# Reading a Nanobody Interface on a Phytoene/Squalene Synthase Family Protein

## The site and its chemistry

The target was a phytoene/squalene synthase family protein from Xanthomonadaceae, possibly shown as a single domain. Its site posed a mixed chemical problem. Leu89, Pro90, Ala93 and Trp97 offered nonpolar surface, while Lys45, Lys94, Glu100 and Arg111 placed charges close by. A binder had to cover the first group without leaving the second poorly matched.

The binder was a nanobody, which meets its target mainly through three loops, CDR1, CDR2 and CDR3. Residues are numbered sequentially along each chain. The structures and the effects described here are all computed: likely, but unverified, predictions from a structural model.

Target sequence: MKAAMNAPAAEDPPHQHPAQGQPAPGQPVQGQPVQEQALQDFAGKWRARWPEWSVAEVFVPRAQRGVAVAWAALQQELTDAAWGGTDALPGEAKLGWWMEELQGWRQGRRRHPLGLALQRQDAPWAALAASLPGLRDSRERPGDRGEAFDGLLPLAQACAAIDVSLFDPVPGQLPETAVPAIQSSLLEARLVLQGDAAVPLSVVARAMARPGEGAAVEWSRELLAQWPERFGATVPRRLWTALAHTRLQRGDAARPLSPWTALLAAWRGARN

Starting nanobody: EVQLVESGGGLVQAGGSLRLSCVASGISDLTFQLAWYRQPPGNERDWVATIRGSTTSYADSVKGRFTVSRDNAKNTLYLQMNSLEPEDTATYYCWDLIFDIWGQGTLVTVSS

The predicted pose of the binder on its target:
Amino acid sequence: MKAAMNAPAAEDPPHQHPAQGQPAPGQPVQGQPVQEQALQDFAGKWRARWPEWSVAEVFVPRAQRGVAVAWAALQQELTDAAWGGTDALPGEAKLGWWMEELQGWRQGRRRHPLGLALQRQDAPWAALAASLPGLRDSRERPGDRGEAFDGLLPLAQACAAIDVSLFDPVPGQLPETAVPAIQSSLLEARLVLQGDAAVPLSVVARAMARPGEGAAVEWSRELLAQWPERFGATVPRRLWTALAHTRLQRGDAARPLSPWTALLAAWRGARN
Amino acid sequence: EVQLVESGGGLVQAGGSLRLSCVASGISDLTFQLAWYRQPPGNERDWVATIRGSTTSYADSVKGRFTVSRDNAKNTLYLQMNSLEPEDTATYYCWDLIFDIWGQGTLVTVSS
């Protein structure tokens, strides 16, 4: 086991087939037990941060659970890079690395352990890569609600398309609410990671102009008011969006839900 | 298993120099995204420098004094620290940004 100190960060996290005989031409052979263990460590990092997912996961078809966790872990790596820590430059470097990695997946190249679960999935990874400059730039405080949502639009669009590619083998037209649902859950995650810095300037200004519970509470209320009725196009997305919604309603989004509350939220997401 | 081991710390007079090393073992291409952090006594970890491929970035407090470099043949990341100040006193850590792996740290003490 590596002897290491945890990175200081707002929420700090974190720690999920050998693919015999299937490397891209000219690539080194992959699928070693070390790479599989590293994949499981990233899956474990996700599960450790969100223990309510062990409850919600029962609603995910068993064959999809590994890919769902790997996809969630990837999203966490990207948003932690953008919104975590006190210094922007390490996260910008990490996002730059992921842009290259995701572009490489289409060309049969894979360097990250999460790629063991994700690279071979027929999903628009290049669109995700293209969305990362906007995610990087979103670290700066938005001016108003419109900017907060619009700044995450390309990422949300890529995530919606990837969700369908991974979990809906007969894709139809995306529900009108699929992208807004992802934007809402991303803004919840941002509030968790950045706290008051995530709150748009217009909301801060209104909160300062009148007595109240504070700008973050006002922003949470606005997010809940804008939250779409449909939580996503795919089961894993709807489960996560329902959990995020419930955390935000509770007024302490950084703290995981109790098992009972998580079960009710996940049931709602599964049926949504 | 990927491990990071820092070395080269010690006691140095203000104005002096030290070179820290971070040797990576069990390495894949993922080690190209390495960073130096430091933790002053009783304080939180602060970012110092990052190397991504051939591109380097530095915290404002160390720009012009510290230089990060890499020897790929030895799987080693270096931090050259010049014009050291007592405020640079800290335990210095190497971090693999991609694998989220930290070394054990090496102590640097800068005396007046």
């Amino acid at each position: 086991m590596k002897a290491a100190m945890n990175a200081p960060a707002a929420e700090d996290p974190p720690h999920q087939h050998p693919a015999q005989g299937q490397p891209a031409p000219g690539q080194p052979v992959q699928g070693q037990p070390v790479q599989e263990q590293a994949l499981q460590d990233f899956a474990g990092k996700w599960r450790a941060r969100w223990p309510e997912w062990s409850v919600a996961e029962v609603f995910v078809p068993r064959a999809q659970r590994g890919v769902a966790v790997a996809w969630a872990a990837l999203q966490q790596e990207l948003t932690d890079a953008a919104w975590g820590g006190t210094d922007a430059l390490p996260g910008e470097a990490k996002l730059g690395w992921w842009m290259e990695e995701l572009q490489g997946w289409r060309q049969g190249r894979r360097r990250h352990p999460l790629g063991l679960a994700l690279q071979r999935q027929d999903a628009p990874w290049a669109a995700l890569a293209a969305s990362l400059p906007g995610l990087r730039d979103s670290r700066e405080r938005p001016g108003d609600r419109g900017e907060a949502f619009d700044g995450l639009l390309p990422l949300a669009q890529a995530c919606a398309a990837i969700d369908v590619s991974l979990f809906d083998p007969v894709p139809g037209q995306l529900p009108e609410t699929a992208v807004p649902a992802i934007q809402s859950s991303l803004l919840e995650a941002r509030l968790v990671l950045q706290g008051d810095a995530a709150v748009p300037l217009s909301v801060v200004a209104r909160a300062m102009a009148r007595p109240g519970e504070g700008a973050a509470v006002e922003w949470s209320r606005e997010l809940l008011a804008q939250w779409p009725e449909r939580f996503g196009a795919t089961v894993p997305r709807r489960l996560w969006t329902a959990l995020a919604h419930t955390r935000l309603q509770r007024g302490d989004a950084a703290r995981p839900l109790s098992p009972w509350t998580a079960l009710l939220a996940a049931w709602r997401g599964a049926r949504n | 298993e990927v491990q990071l081991v820092e070395s080269g710390g010690g006691l140095v007079q203000a104005g002096g120099s030290l070179r820290l090393s971070c040797v990576a073992s069990g390495i894949s291409d993922l080690t190209f995204q390495l960073a130096w952090y430091r933790q002053p006594p009783g304080n939180e970890r602060d970012w110092v420098a990052t190397i991504r491929g051939s591109t380097t970035s530095y915290a404002d407090s160390v720009k012009g004094r510290f230089t990060v470099s890499r020897d790929n043949a030895k799987n080693t990341l270096y931090l050259q620290m010049n014009s050291l100040e007592p405020e640079d006193t800290a335990t210095y850590y190497c971090w693999d940004l991609i694998f989220d792996i930290w070394g054990q740290g090496t102590l640097v003490t800068v005396s007046s």

In the starting pose, the binder's Arg52 paired with the target's Glu100, and its Asp100 with the target's Lys45. Its Ile98 lay against the target's Lys94, Trp97 and His112. Each design below was compared with the parent, meaning the best design so far.

## Arginine 111 and tryptophan 97

The first design changed CDR1, aspartate 29 to phenylalanine. Under this variant, interaction with the target was predicted to be strongly disfavoured, so the parent stayed. Asp29 had rested against the target's Arg111; with Phe29 the model found no placement it could trust. One plausible reason is that the swap removed a negative charge beside a positive one.

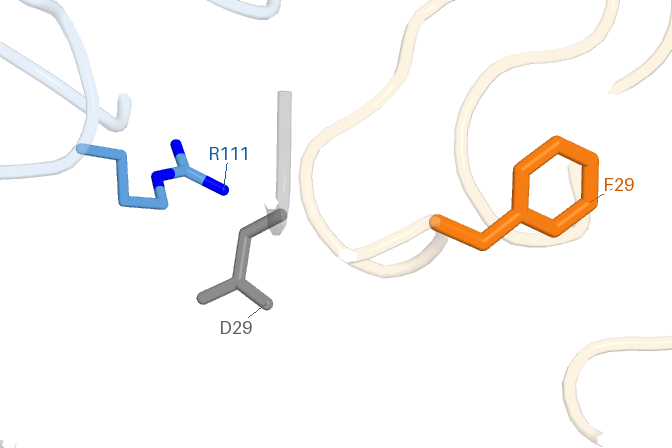
Aspartate 29 to phenylalanine, laid onto the earlier pose, with the old side chain gray, the new one orange and the target's Arg111 blue. Throughout, dashed lines are the polar contacts of just the one model drawn; the text follows the consensus of the predictions, so the two can differ.

The next swap was in CDR3, isoleucine 98 to proline. Against the parent, it likely won on binding, by a plain margin in the prediction, and became the new parent. Pro98 kept contact with the target's Trp97, gave up Lys94, and made a backbone hydrogen bond to His112. The pose shifted, and the binder's Phe99 now also reached Trp97. Proline's rigidity may have helped to hold the loop in a useful shape.

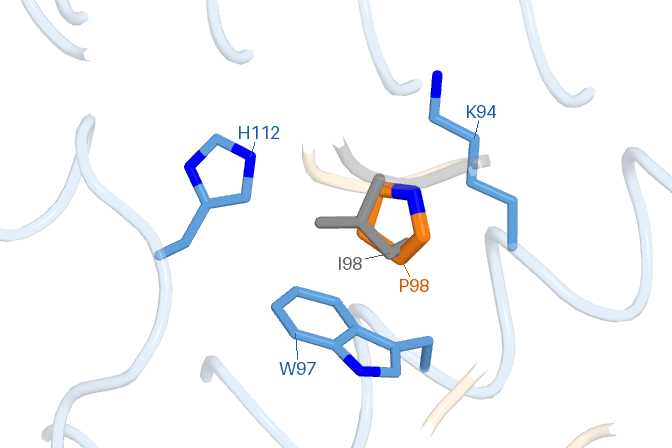
Isoleucine 98 to proline, with the target's Lys94, Trp97 and His112.

## CDR1, CDR2 and the target helix

Here two swaps were examined together: phenylalanine 32 to tryptophan in CDR1 and threonine 50 to aspartate in CDR2. Predicted binding was greatly diminished by the pair, and the parent was kept. Phe32 had only grazed the target's Trp97 and Arg111, and Thr50 its Pro90 and Ala93. No dependable pose emerged. A charged Asp50 near nonpolar Pro90 and Ala93 is a possible culprit, but the two swaps were not separated.

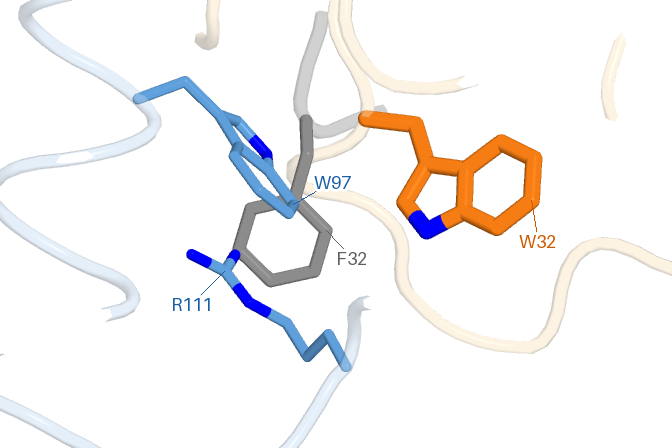
Phenylalanine 32 to tryptophan, with the target's Trp97 and Arg111.

Two CDR2 swaps were evaluated next, arginine 52 to phenylalanine and serine 54 to aspartate. This binder was predicted to bind more strongly than the parent, by a plain margin, and replaced it. Arg52 had touched the target's Gly96 and Trp97 and formed a salt bridge with Glu100. Phe52 lost that salt bridge but lay against all three residues. Aromatic contact with Trp97 may have repaid the loss. Neither Ser54 nor Asp54 held a steady contact, and the pair was not split, so the credit remains shared.

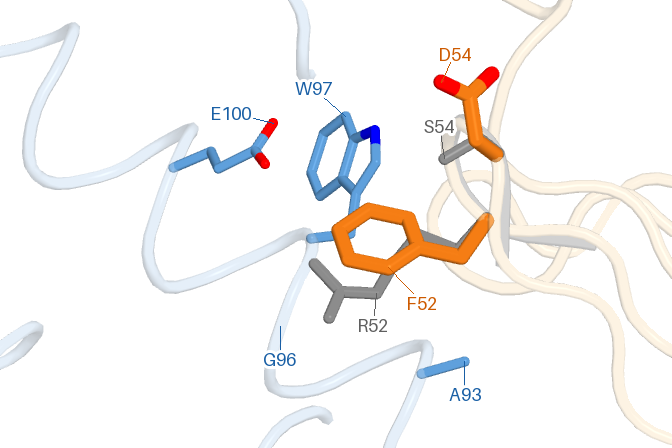
Arginine 52 to phenylalanine and serine 54 to aspartate, with the old binder laid onto the new pose and the target's Ala93, Gly96, Trp97 and Glu100 shown.

Another pair joined CDR1 to CDR2: aspartate 29 to tryptophan and phenylalanine 52 to threonine. Honestly, the double mutant looked like a step backward in the model, by a plain margin, and the parent stood. Trp29 found new partners, packing against the target's His15 and hydrogen bonding to it. Thr52, however, merely brushed Ala93 where Phe52 had covered Gly96, Trp97 and Glu100. The pose moved, and the binder's Leu97 lost the target's Lys94. The small threonine probably covered too little surface, though Trp29 may share the blame.

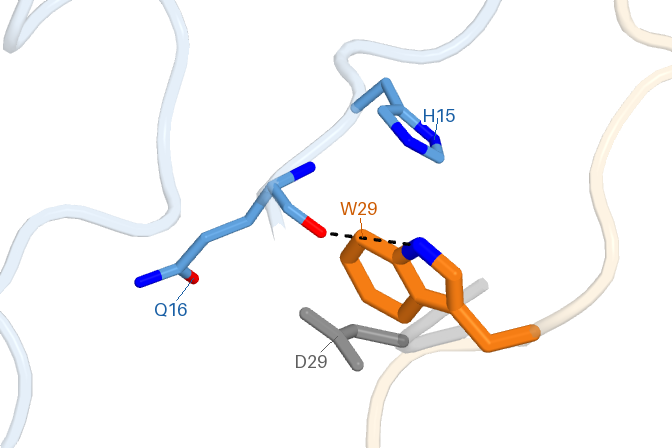
Aspartate 29 to tryptophan, with the old binder laid onto the new pose and the target's His15 and Gln16 shown.

## The CDR3 tip and its flanks

Serine 57 to alanine in CDR2 and leucine 97 to valine in CDR3 came as a pair. Together they left the nanobody a weaker binder by prediction, by a plain margin, and the parent was unchanged. Ser57 had touched the target's Leu89; Ala57 held nothing steadily. Val97 kept Lys94 but lost Pro90, and the pose shifted. Both new side chains are smaller, which may explain the thinner contact.

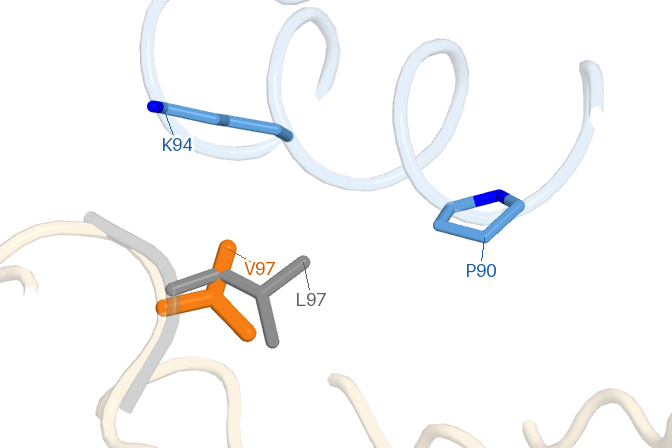
Leucine 97 to valine, with the target's Pro90 and Lys94.

Under the phenylalanine 99 to threonine variant, interaction with the target was predicted to be heavily disfavoured, and the parent remained in place. Phe99 had packed against the target's Trp97, His112 and Pro113. With Thr99, the model could not settle the complex. Threonine is smaller and more polar, so it was probably a poor substitute in this largely nonpolar contact.

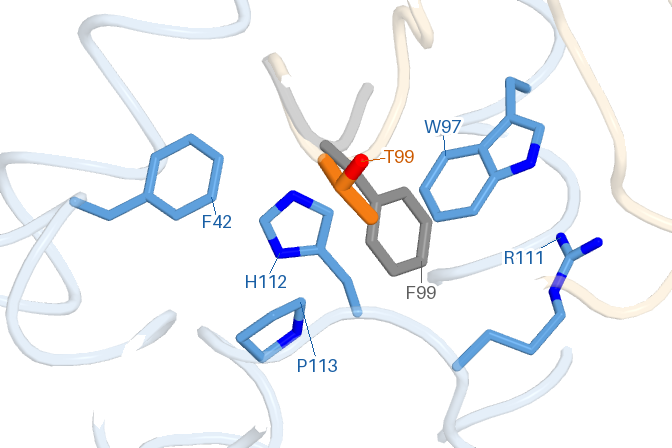
Phenylalanine 99 to threonine, laid onto the earlier pose, with the target's Phe42, Trp97, Arg111, His112 and Pro113.

Next door, proline 98 to phenylalanine was tried alone. Against the parent, it likely lost on binding, and the predicted drop was large, so Pro98 was retained. Pro98 had combined contact with the target's Trp97 and a backbone hydrogen bond to His112. Phe98 gave no trustworthy pose. Its greater bulk may not have fitted here.

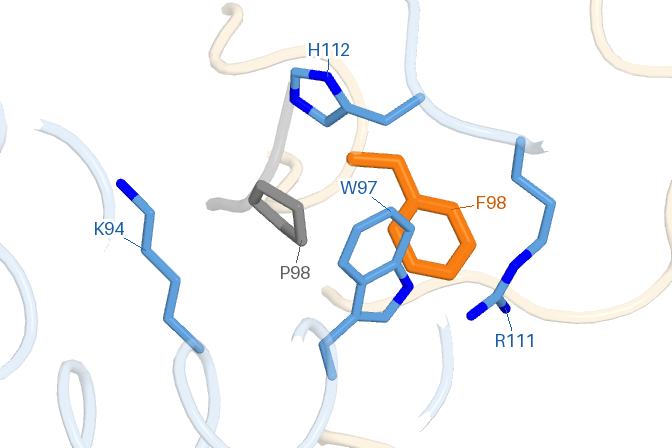
Proline 98 to phenylalanine, laid onto the earlier pose, with the target's Lys94, Trp97, Arg111 and His112.

Here two CDR3 swaps were examined, leucine 97 to aspartate and aspartate 100 to tyrosine. Predicted binding was greatly diminished by the combination, and the parent held. Leu97 had packed on the target's Pro90 and Lys94, while Asp100 had touched Phe42 and paired with Lys45. The model offered no clear pose for the double mutant. Losing the negative charge opposite Lys45 is a likely cost, but the design cannot say which swap did more harm.

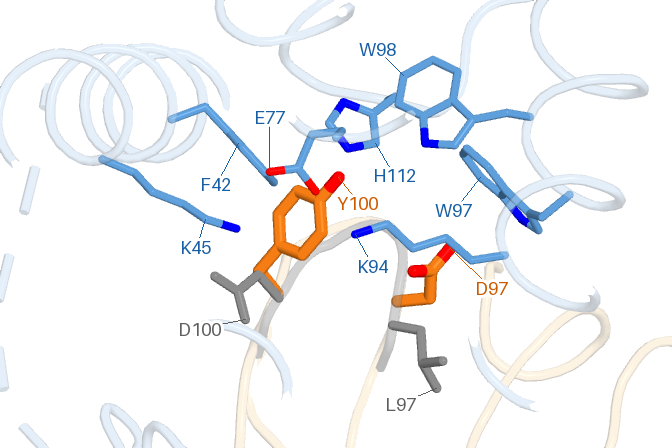
Leucine 97 to aspartate and aspartate 100 to tyrosine, laid onto the earlier pose, with the target's Phe42, Lys45, Glu77, Lys94, Trp97, Trp98 and His112.

Serine 57 to isoleucine and aspartate 100 to glutamine were then evaluated together. This binder was predicted to bind far more weakly than the parent, which was kept. Ser57 had met the target's Leu89, and Asp100 again stood opposite Lys45. The pose could not be resolved with confidence. Glutamine is polar but uncharged, so it could not replace the salt bridge; the part played by Ile57 is unknown.

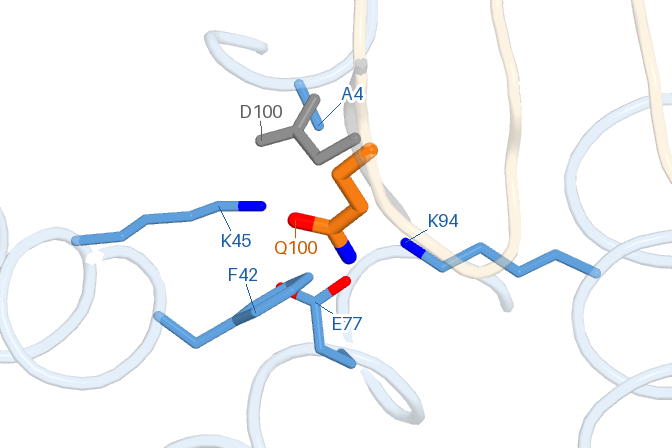
Aspartate 100 to glutamine, laid onto the earlier pose, with the target's Ala4, Phe42, Lys45, Glu77 and Lys94.

A further pair was aspartate 29 to glutamate in CDR1 and proline 98 to tyrosine in CDR3. Honestly, this double mutant looked like a large step backward in the prediction, and the parent survived. Asp29 had by now only grazed the target's Arg111, whereas Pro98 still held Trp97 and His112. No reliable arrangement was found. Glu29 kept the negative charge, so the bulk of Tyr98 is the more natural suspect, though not a proven one.

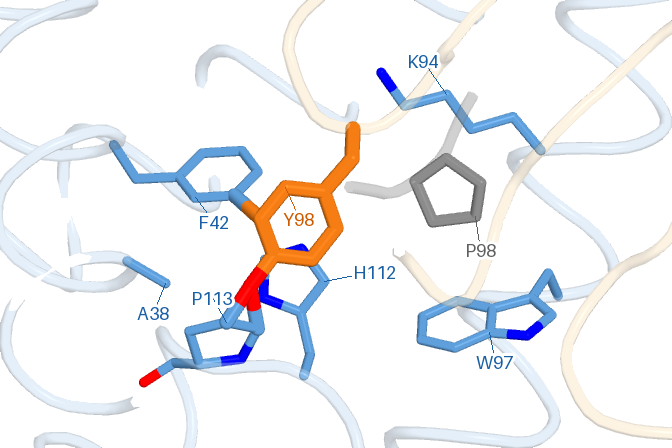
Proline 98 to tyrosine, with the target's Ala38, Phe42, Lys94, Trp97, His112 and Pro113.

## Across the three loops

Serine 57 to phenylalanine left the nanobody a much weaker binder, by prediction, and the parent was not replaced. Yet Phe57 still packed on the target's Leu89, and elsewhere the binder's Ile27 gained Gln35 and its Phe32 gained Arg111. The contacts do not explain the drop. It is a useful caution: a longer contact list need not mean a better design.

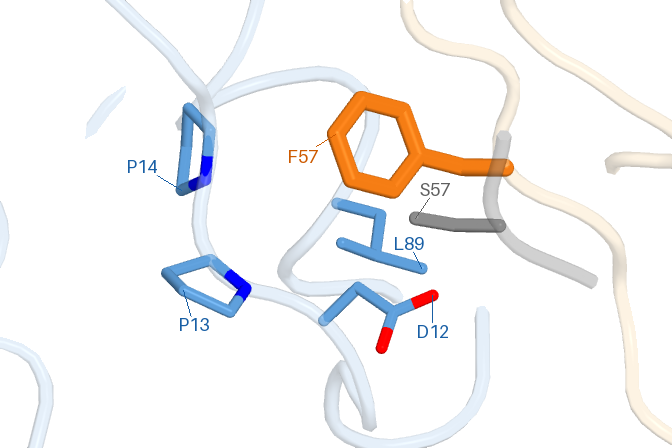
Serine 57 to phenylalanine, with the target's Asp12, Pro13, Pro14 and Leu89.

Under the variant pairing phenylalanine 52 to lysine with phenylalanine 99 to leucine, interaction with the target was predicted to be strongly disfavoured. The parent stayed. Lys52 formed a salt bridge with the target's Glu100 but lost the packing on Gly96 and Trp97. Leu99 kept Pro113 alone, and the pose shifted. The new charge pair probably did not make up for the lost nonpolar contact, although the two swaps remain entangled.

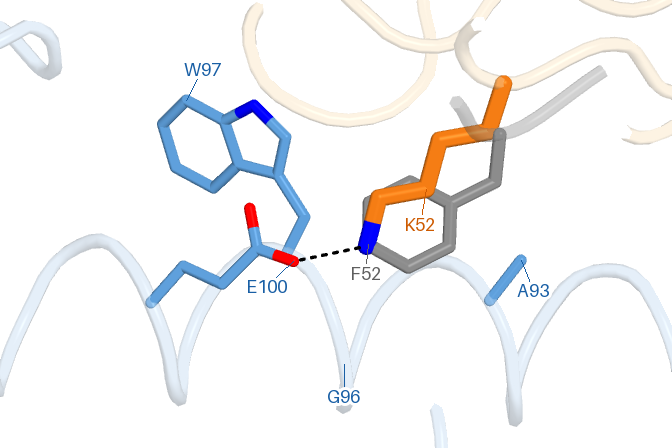
Phenylalanine 52 to lysine, with the target's Ala93, Gly96, Trp97 and Glu100.

Phenylalanine 52 to isoleucine tested the position by itself. Against the parent, it likely lost on binding, with a large predicted drop, and Phe52 was retained. The contacts with the target's Gly96, Trp97 and Glu100 gave way to an uncertain pose. Isoleucine is nonpolar but not aromatic, which suggests that greasiness alone was not enough beside Trp97.

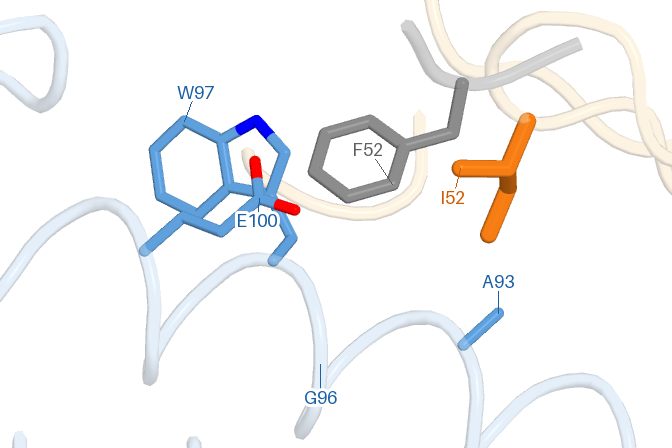
Phenylalanine 52 to isoleucine, with the target's Ala93, Gly96, Trp97 and Glu100.

Here phenylalanine 99 to tryptophan was examined. Predicted binding was greatly diminished by it, and the parent was kept. Trp99 held the target's Pro113 but exchanged Trp97 and His112 for Val34, Gln35 and Ala38 as the pose moved. The larger ring system may have been too big for the original arrangement.

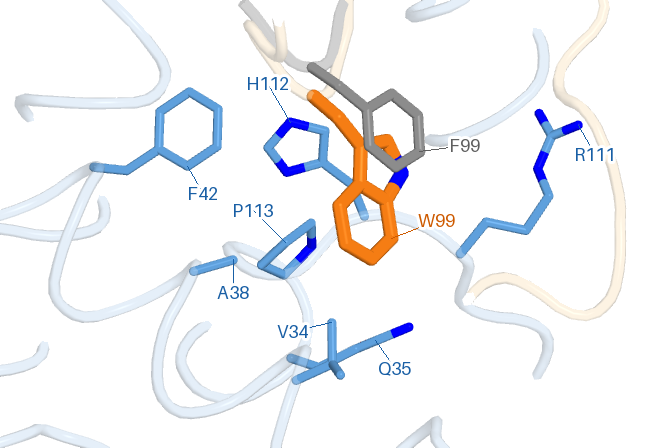
Phenylalanine 99 to tryptophan, with the target's Val34, Gln35, Ala38, Phe42, Arg111, His112 and Pro113.

Phenylalanine 52 to tyrosine and phenylalanine 99 to glutamine were evaluated as a pair. This binder was predicted to bind far more weakly than the parent, which stood. Tyr52 kept every contact of Phe52 and added a hydrogen bond to the target's Glu100. Gln99, by contrast, only skimmed Phe42, Arg111, His112 and Pro113, and the binder's Leu97 lost Lys94. Polar Gln99 was probably the weak point, but Tyr52 was not tested alone.

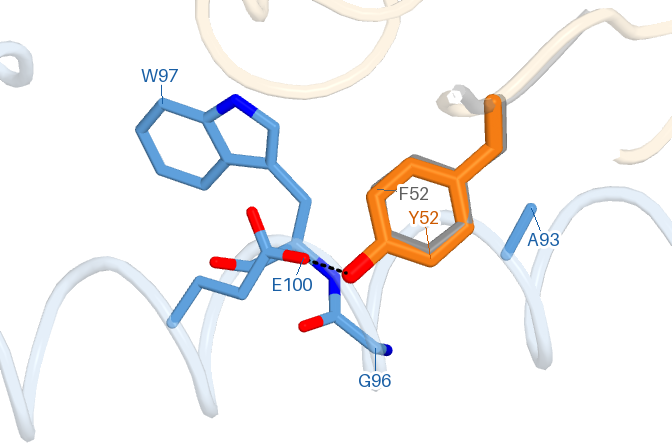
Phenylalanine 52 to tyrosine, with the target's Ala93, Gly96, Trp97 and Glu100.

Glutamine 33 to alanine in CDR1 was combined with phenylalanine 99 to leucine in CDR3. Honestly, the double mutant looked like a large improvement in the model, and it became the parent. Ala33 kept the target's Ala93 but gave up Trp97; Leu99 kept only Pro113. The pose shifted, the binder's Phe32 packed on Trp97 and Arg111, and its Thr31 hydrogen bonded to Arg111. The smaller side chains may have let CDR1 settle closer, but the gain belongs to the pair.

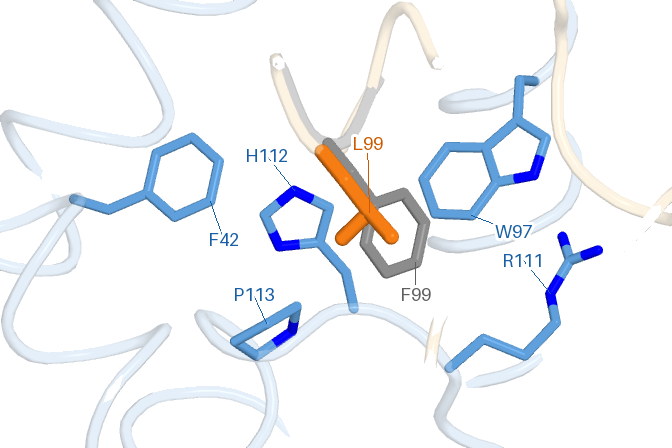
Phenylalanine 99 to leucine, with the target's Phe42, Trp97, Arg111, His112 and Pro113.

## The resulting design

That last design was the overall best, predicted to be far better than the start. It carried Ala33, Phe52, Asp54, Pro98 and Leu99.

Final nanobody: EVQLVESGGGLVQAGGSLRLSCVASGISDLTFALAWYRQPPGNERDWVATIFGDTTSYADSVKGRFTVSRDNAKNTLYLQMNSLEPEDTATYYCWDLPLDIWGQGTLVTVSS

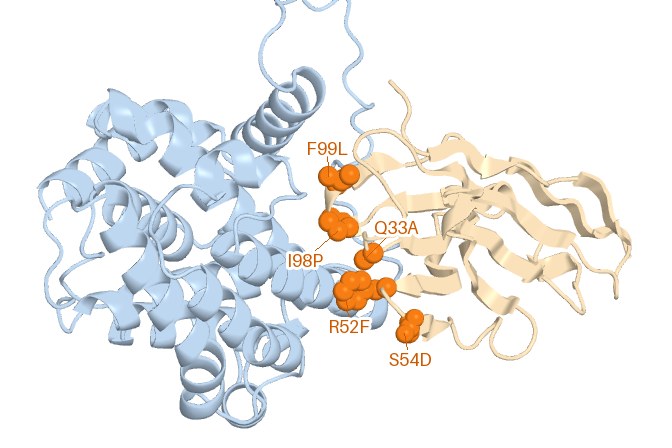
The whole final complex, with the target pale blue, the binder pale orange and the side chains that differ from the start shown as orange spheres.

## What this target wants from a binder

The predictions favor a nonpolar binder surface centred on the target's Trp97, with charge placed sparingly. At position 52 they favor phenylalanine: isoleucine failed alone, while threonine, lysine and tyrosine failed in company. At 98 they favor compact proline, since phenylalanine failed alone and tyrosine failed in a pair.

Position 99 depends on its surroundings. Threonine and tryptophan each lost alone, and leucine lost beside Lys52 but won beside Ala33. A mid-sized nonpolar side chain looks best there, with a small residue at 33, though neither half of that winning pair was isolated.

Aspartate at 100, opposite the target's Lys45, and leucine at 97, against Pro90 and Lys94, are worth keeping. Their replacements lost every time, but always in pairs. Phe32 is also worth keeping for its final contacts with Trp97 and Arg111, and Ser57 for its contact with Leu89, where phenylalanine alone was costly. Asp29 is a safer choice than phenylalanine.

What the predictions advise against is bulk at 98, polar side chains at 99, and trading the aromatic ring at 52 for a charge.